The target was YhbY, a small RNA-binding protein involved in ribosome assembly, from a gammaproteobacterium. The site comprised one face of a helix rich in glutamate, an adjacent strand and nearby loops, one of them rich in lysine. The binder was a helical miniprotein of 70 residues. All structures and effects described here were computed, and none was confirmed by experiment.

Target sequence: MHLTGKQKRSLRGMAHDKKPVVSIGSQGLSESVLSEIEIALEHHELIKIKLPAGNKEERSEMLTKACSETLSEPIQLIGRVGVLFRKAKKSKIEFA

Starting binder sequence: MSEEDERIMKEALEELREMVRRGASPEEIRRRYDEKGAEFWEILRASREGDNPTALGYLFQIADLMADLQ

Co-folded model of the target and the binder:
Amino acid sequence: MHLTGKQKRSLRGMAHDKKPVVSIGSQGLSESVLSEIEIALEHHELIKIKLPAGNKEERSEMLTKACSETLSEPIQLIGRVGVLFRKAKKSKIEFA
Amino acid sequence: MSEEDERIMKEALEELREMVRRGASPEEIRRRYDEKGAEFWEILRASREGDNPTALGYLFQIADLMADLQ
Repeated sequence: MHLTGKQKRSLRGMAHDKKPVVSIGSQGLSESVLSEIEIALEHHELIKIKLPAGNKEERSEMLTKACSETLSEPIQLIGRVGVLFRKAKKSKIEFA
Repeated sequence: MSEEDERIMKEALEELREMVRRGASPEEIRRRYDEKGAEFWEILRASREGDNPTALGYLFQIADLMADLQ
């Protein structure tokens, strides 16, 4: 349910070599973008998304909103790249 | 019900693939995807409840196609 710091560190390691699968454009979190994130989370559980241009606060708020709308966990934000995690119905990622 | 979802996803996947083959711009392909977006979401939700791996398979291939446009 809640992710521990160790679990978040593990997820950050797993995400390191992944590339973003969804880009949020100037329109923000449209229904289309949110559905794309939902599909990607169900497909991969751990995904990277590209955030729109903006200052650090704006990017952080966008990531927080995306996670709130998709009931996912924010794992990392570096530059314009946010890492999201949500277990799919048929779970793929296991923790020790 | 699940056969209809499978057909919808298969047809959508083939349409988007054809657009790639004919050299449609990424912007044109994104626009077509966006027109179908609500339907994709509804099928995702229904397929999660009904465990329709075939429809999900097509949808995931669409997602992979879109990710490659970036």

Each design was compared with the working design, the best obtained up to that point. Mutations always refer to the binder.

The first design combined p.Glu49Arg in helix 2 with p.Ala67Gly in helix 3. Glu49 had only grazed target Lys89, while Ala67 had rested against target Val21. Adding the pair was predicted to make binding much weaker. No reliable pose emerged. Arginine may have been repelled by the lysine, and glycine may have cost both a contact and helix stability, but the effects could not be separated.

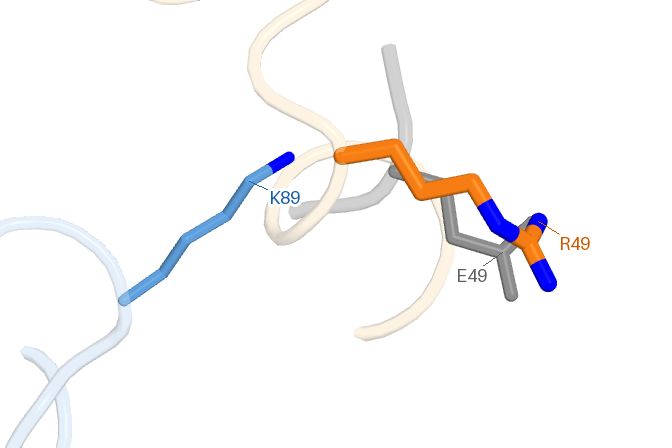
The p.Glu49Arg variant laid onto the earlier pose near target Lys89, with the old side chain gray, the new one orange and the target's residues blue. Only one of the repeated predictions is pictured each time, with dashes for its possible hydrogen bonds; a bond that most other predictions lack is treated as absent in the text.

The mutation p.Phe60Arg replaced a helix 3 ring that lay against target Ile39, Glu42 and His43. So edited, the binder was expected to bind less strongly. Its placement was uncertain. Although arginine could in principle pair with Glu42, a flexible, charged side chain was probably a poor cover for the nonpolar Ile39.

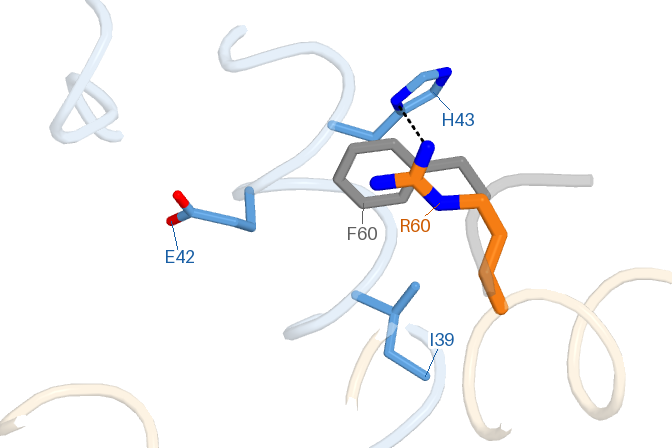
Close-up of p.Phe60Arg with target Ile39, Glu42 and His43.

The same ring, with the same neighbours, was exchanged for an aliphatic side chain in p.Phe60Leu. Predicted binding by this variant trailed far behind that of the working design. The complex could not be modelled with confidence. Hydrophobicity alone thus seemed insufficient, perhaps because leucine lacks the reach and flat face of phenylalanine.

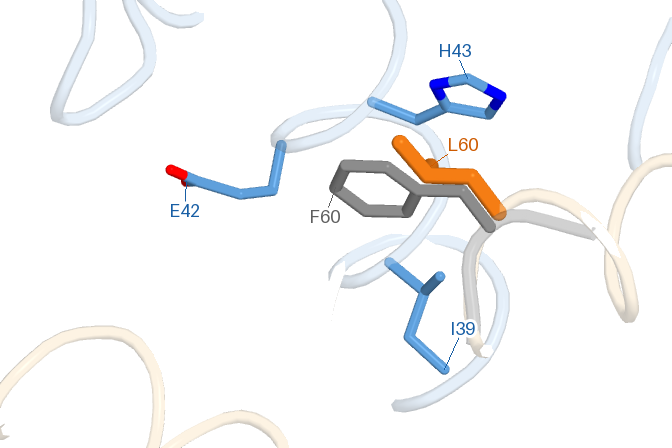
The p.Phe60Leu variant laid onto the earlier pose beside target Ile39, Glu42 and His43.

At the preceding position, p.Leu59Val shortened a side chain that also touched target Ile39. This mutation was expected to weaken binding greatly. No dependable arrangement of the two chains was found. Valine may have fallen short of Ile39, and its branching close to the backbone also suits a helix less well.

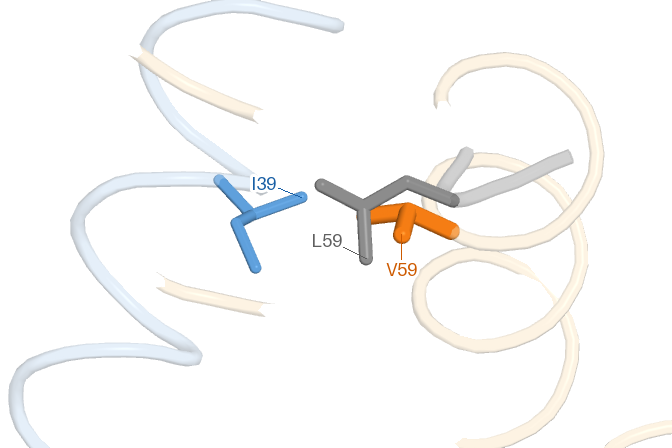
Close-up of p.Leu59Val with target Ile39.

Another design joined p.Asp34Ile to p.Phe60Tyr. Asp34, in helix 2, had hydrogen-bonded to target Ser32, and Phe60 had covered target Ile39, Glu42 and His43. With both mutations, the binder was predicted to bind far less strongly. Its pose was unresolved. Isoleucine could not supply the hydrogen bond, and the tyrosine hydroxyl may have been hard to accommodate, but neither could be blamed individually.

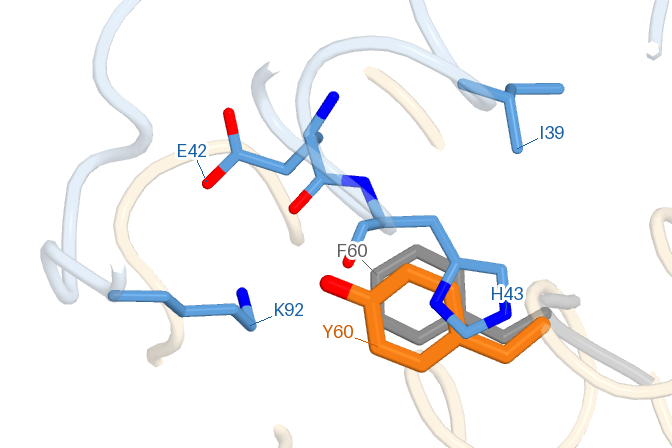
The variant carrying p.Phe60Tyr laid onto the earlier pose with target Ile39, Glu42, His43 and Lys92.

The mutation p.Leu44Ile altered a helix 2 residue nestled against target Glu38, Ile39 and Glu42. Modelled binding fell below that of the working design. The variant had no trustworthy pose. Since the two residues are isomers, shape was the likely cause, with isoleucine holding more of its bulk near the backbone and less toward the target.

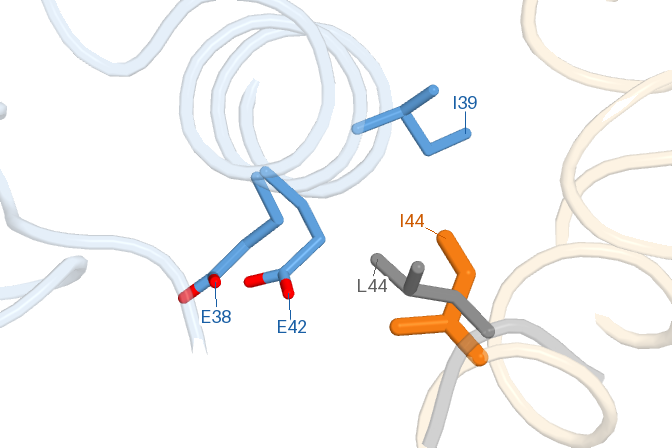
The p.Leu44Ile variant laid onto the earlier pose near target Glu38, Ile39 and Glu42.

In p.Leu44Arg, the leucine between those two target glutamates and Ile39 became a basic residue. This too was predicted to make binding weaker. The binder again could not be placed reliably. The acidic neighbours may have mattered here more for their nonpolar stems than for their charges, and target Arg86 lay close enough that repulsion was conceivable.

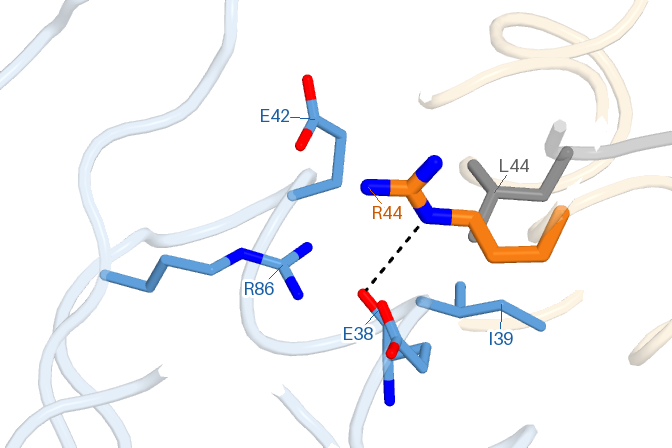
Close-up of p.Leu44Arg with target Glu38, Ile39, Glu42 and Arg86.

The mutations p.Trp41Leu and p.Pro53Glu were introduced together. Trp41, in helix 2, had leaned on target Ser35, whereas Pro53, in helix 3, had no lasting contact with the target. The edited binder was expected to bind much more strongly, and it became the working design. Leu41 touched both Ser35 and Glu38, and Glu53 formed a salt bridge with target Lys90. Elsewhere, binder Tyr33 gained contact with target Ser32 and a hydrogen bond to Ser35, while binder Arg48 settled against target Lys89. The smaller leucine may have let the helices seat more closely, and the glutamate complemented the basic loop, but their separate contributions were unknown.

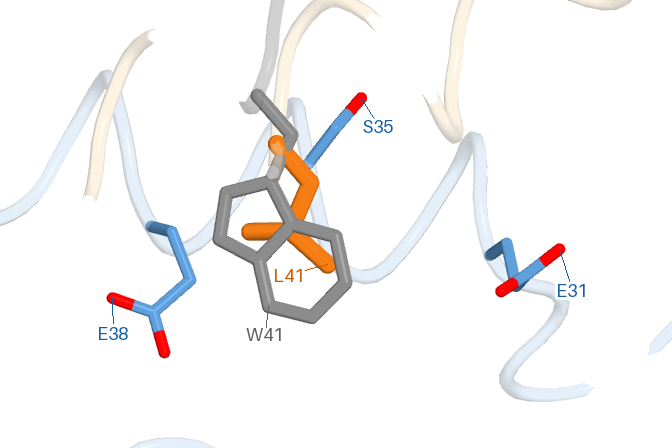
Close-up of p.Trp41Leu with target Glu31, Ser35 and Glu38.

The mutation p.Tyr33Phe removed the hydroxyl from a helix 2 ring that contacted target Ser32 and Glu36 and hydrogen-bonded to Ser35. Predicted binding was far poorer than that of the working design. No convincing pose remained. Because only the hydroxyl differed, its hydrogen bond probably helped to locate the binder on the target helix.

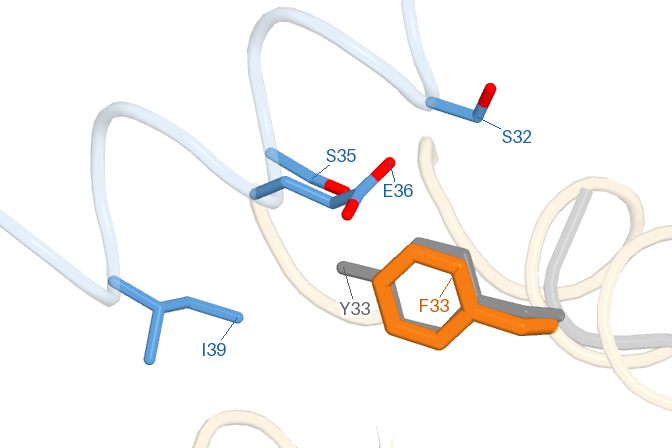
The p.Tyr33Phe variant laid onto the earlier pose with target Ser32, Ser35, Glu36 and Ile39.

At the binder's C-terminus, p.Gln70Ile replaced a residue that then touched target Val21 and hydrogen-bonded to Ser23. Adding it was predicted to make binding tighter, and it was carried forward. Ile70 lay along Val21, Val22 and Ser23, although binder Leu44 lost its contact with target Glu42. Nonpolar packing against the valines apparently outweighed an exposed hydrogen bond, for which water would compete.

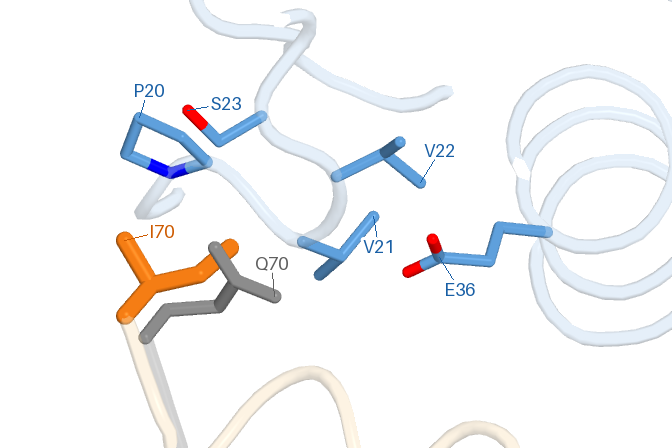
Close-up of p.Gln70Ile with target Pro20, Val21, Val22, Ser23 and Glu36.

The mutation p.Tyr33Phe was then examined in this new background, where Tyr33 kept its earlier contacts and also hydrogen-bonded to the backbone of target Glu36. The edited binder was expected to bind less strongly. This time a pose was obtained, with Phe33 still against Ser32 and Glu36 but without the hydrogen bonds. Binder Leu44 regained target Glu42, and binder Arg48 no longer lay against target Lys89. The results in both backgrounds suggested that the ring could not compensate for the missing hydroxyl.

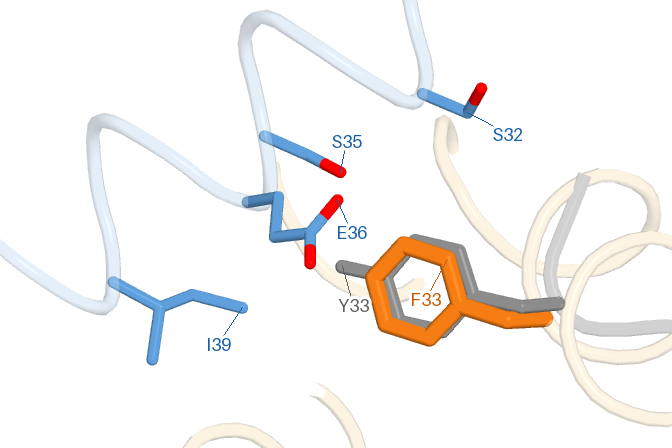
Close-up of p.Tyr33Phe with target Ser32, Ser35, Glu36 and Ile39.

The mutation p.Leu44Phe enlarged a side chain that, in the working design, reached target Glu38 and Ile39. Predicted binding by this variant surpassed that of the working design, which it replaced. Phe44 retained those contacts and extended to Glu42, though the packing of binder Arg48 against target Lys89 was lost. A broad nonpolar ring seemed to span Ile39 and the glutamate stems well, consistent with the earlier results for the more compact isoleucine and the charged arginine.

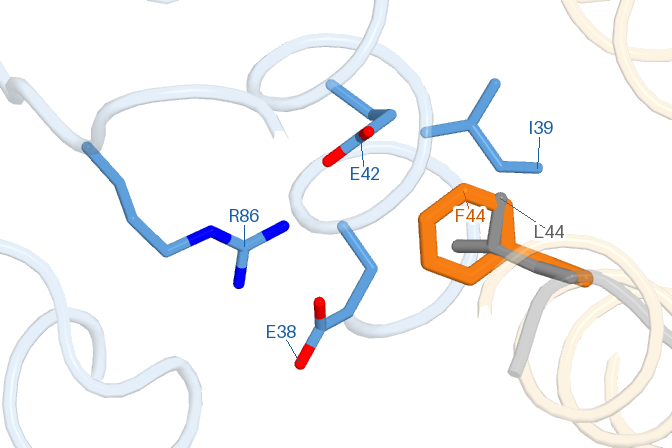
Close-up of p.Leu44Phe with target Glu38, Ile39, Glu42 and Arg86.

In helix 2, p.Arg30Lys exchanged the residue that formed a salt bridge with target Glu36. The mutation was expected to make essentially no difference to binding, and Arg30 was retained. Lys30 made the same salt bridge, suggesting that either long, positively charged side chain could serve.

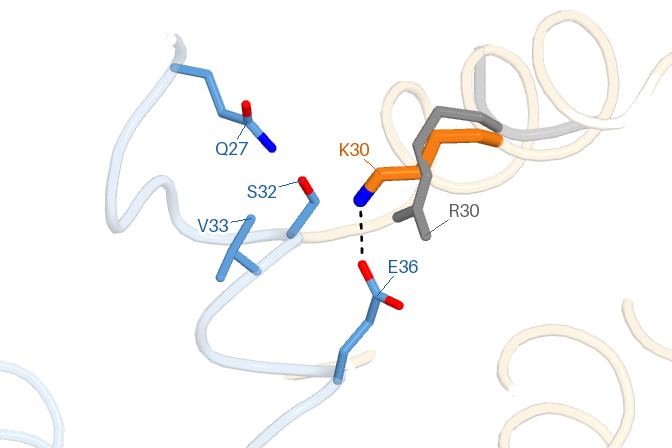
Close-up of p.Arg30Lys with target Gln27, Ser32, Val33 and Glu36.

With p.Arg30Leu, the partner of target Glu36 became nonpolar. So edited, the binder was predicted to bind far less strongly. Leu30 made no persistent contact with the target, and binder Ile70 slipped away from target Ser23. The salt bridge may therefore have steadied the binder beyond its immediate surroundings.

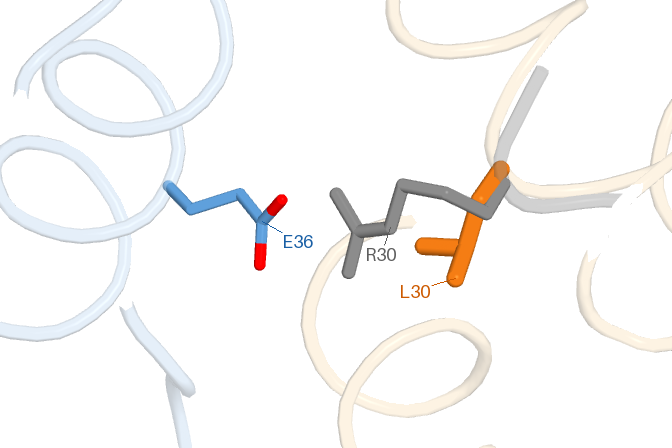
Close-up of p.Arg30Leu with target Glu36.

The mutation p.Arg30Ala cut the same salt-bridging arginine back to a methyl group. Computed binding lagged far behind that of the working design. The position of the binder could not be established. As both a large and a small uncharged residue fared badly while lysine was tolerated, the charge facing target Glu36 appeared to be the essential feature.

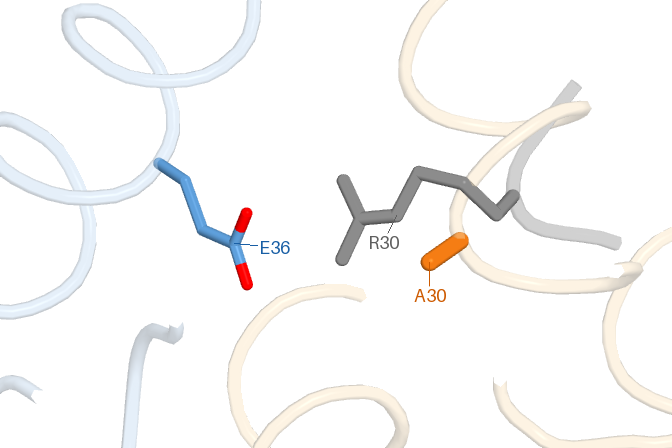
Close-up of p.Arg30Ala with target Glu36.

A further design paired p.Arg30Lys with p.Ile70Arg. Arg30 had bridged to target Glu36, and Ile70 had lain along target Val21, Val22 and Ser23. Adding both was predicted to make binding weaker, and they were not kept. Lys30 preserved the salt bridge, but Arg70 left the valines and only brushed target Pro20. Since p.Arg30Lys alone had been neutral, the loss of nonpolar packing at position 70 was the likelier cause.

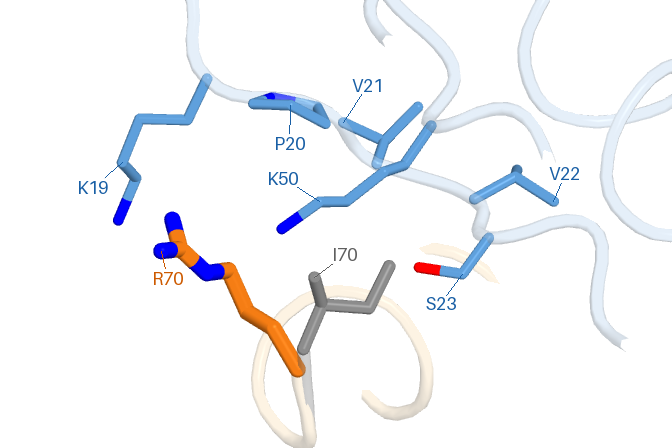
Close-up of p.Ile70Arg with target Lys19, Pro20, Val21, Val22, Ser23 and Lys50.

The best design overall carried p.Trp41Leu, p.Leu44Phe, p.Pro53Glu and p.Gln70Ile. It had a confidently modelled interface and was predicted to bind far more strongly than the starting binder.

Final binder sequence: MSEEDERIMKEALEELREMVRRGASPEEIRRRYDEKGAEFLEIFRASREGDNETALGYLFQIADLMADLI

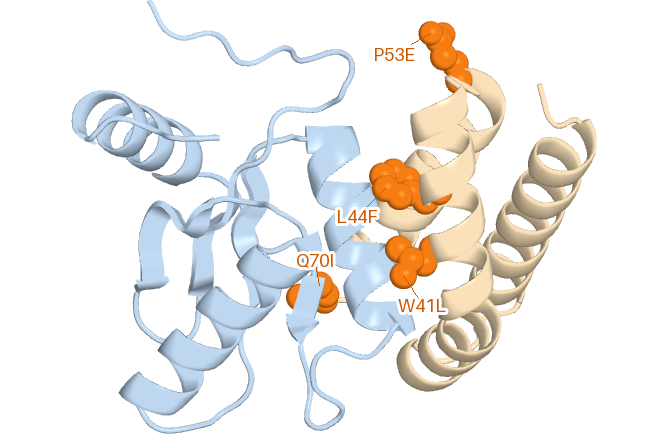
The final complex, with the target pale blue, the binder pale orange and the side chains that differed from the start shown as orange spheres.

Taken together, the predictions favored well-fitted nonpolar side chains around target Ile39, namely phenylalanine at binder positions 44 and 60 and leucine at 59. They also favored isoleucine at 70, against target Val21 and Val22. Two polar anchors held the target helix: arginine or lysine at 30, facing Glu36, and tyrosine at 33, with its hydroxyl available to Ser35. Leucine at 41 and glutamate at 53, the latter paired with target Lys90, were supported only as a combination. The modelled interface also included hydrogen bonds from binder Asp34 to target Ser32 and from binder Asp64 to target His43, and salt bridges from binder Arg48 to target Glu42 and from binder Asp51 to target Lys89, none of them tested in isolation.

The predictions disfavored smaller side chains at 59 and 60, isoleucine at 44, loss of the charge at 30 and loss of the hydroxyl at 33. They also argued against arginine at the packing positions 44, 60 and probably 70. Despite the many glutamates at this site, a positive charge was favored where it met a specific partner, and not where it displaced a nonpolar contact.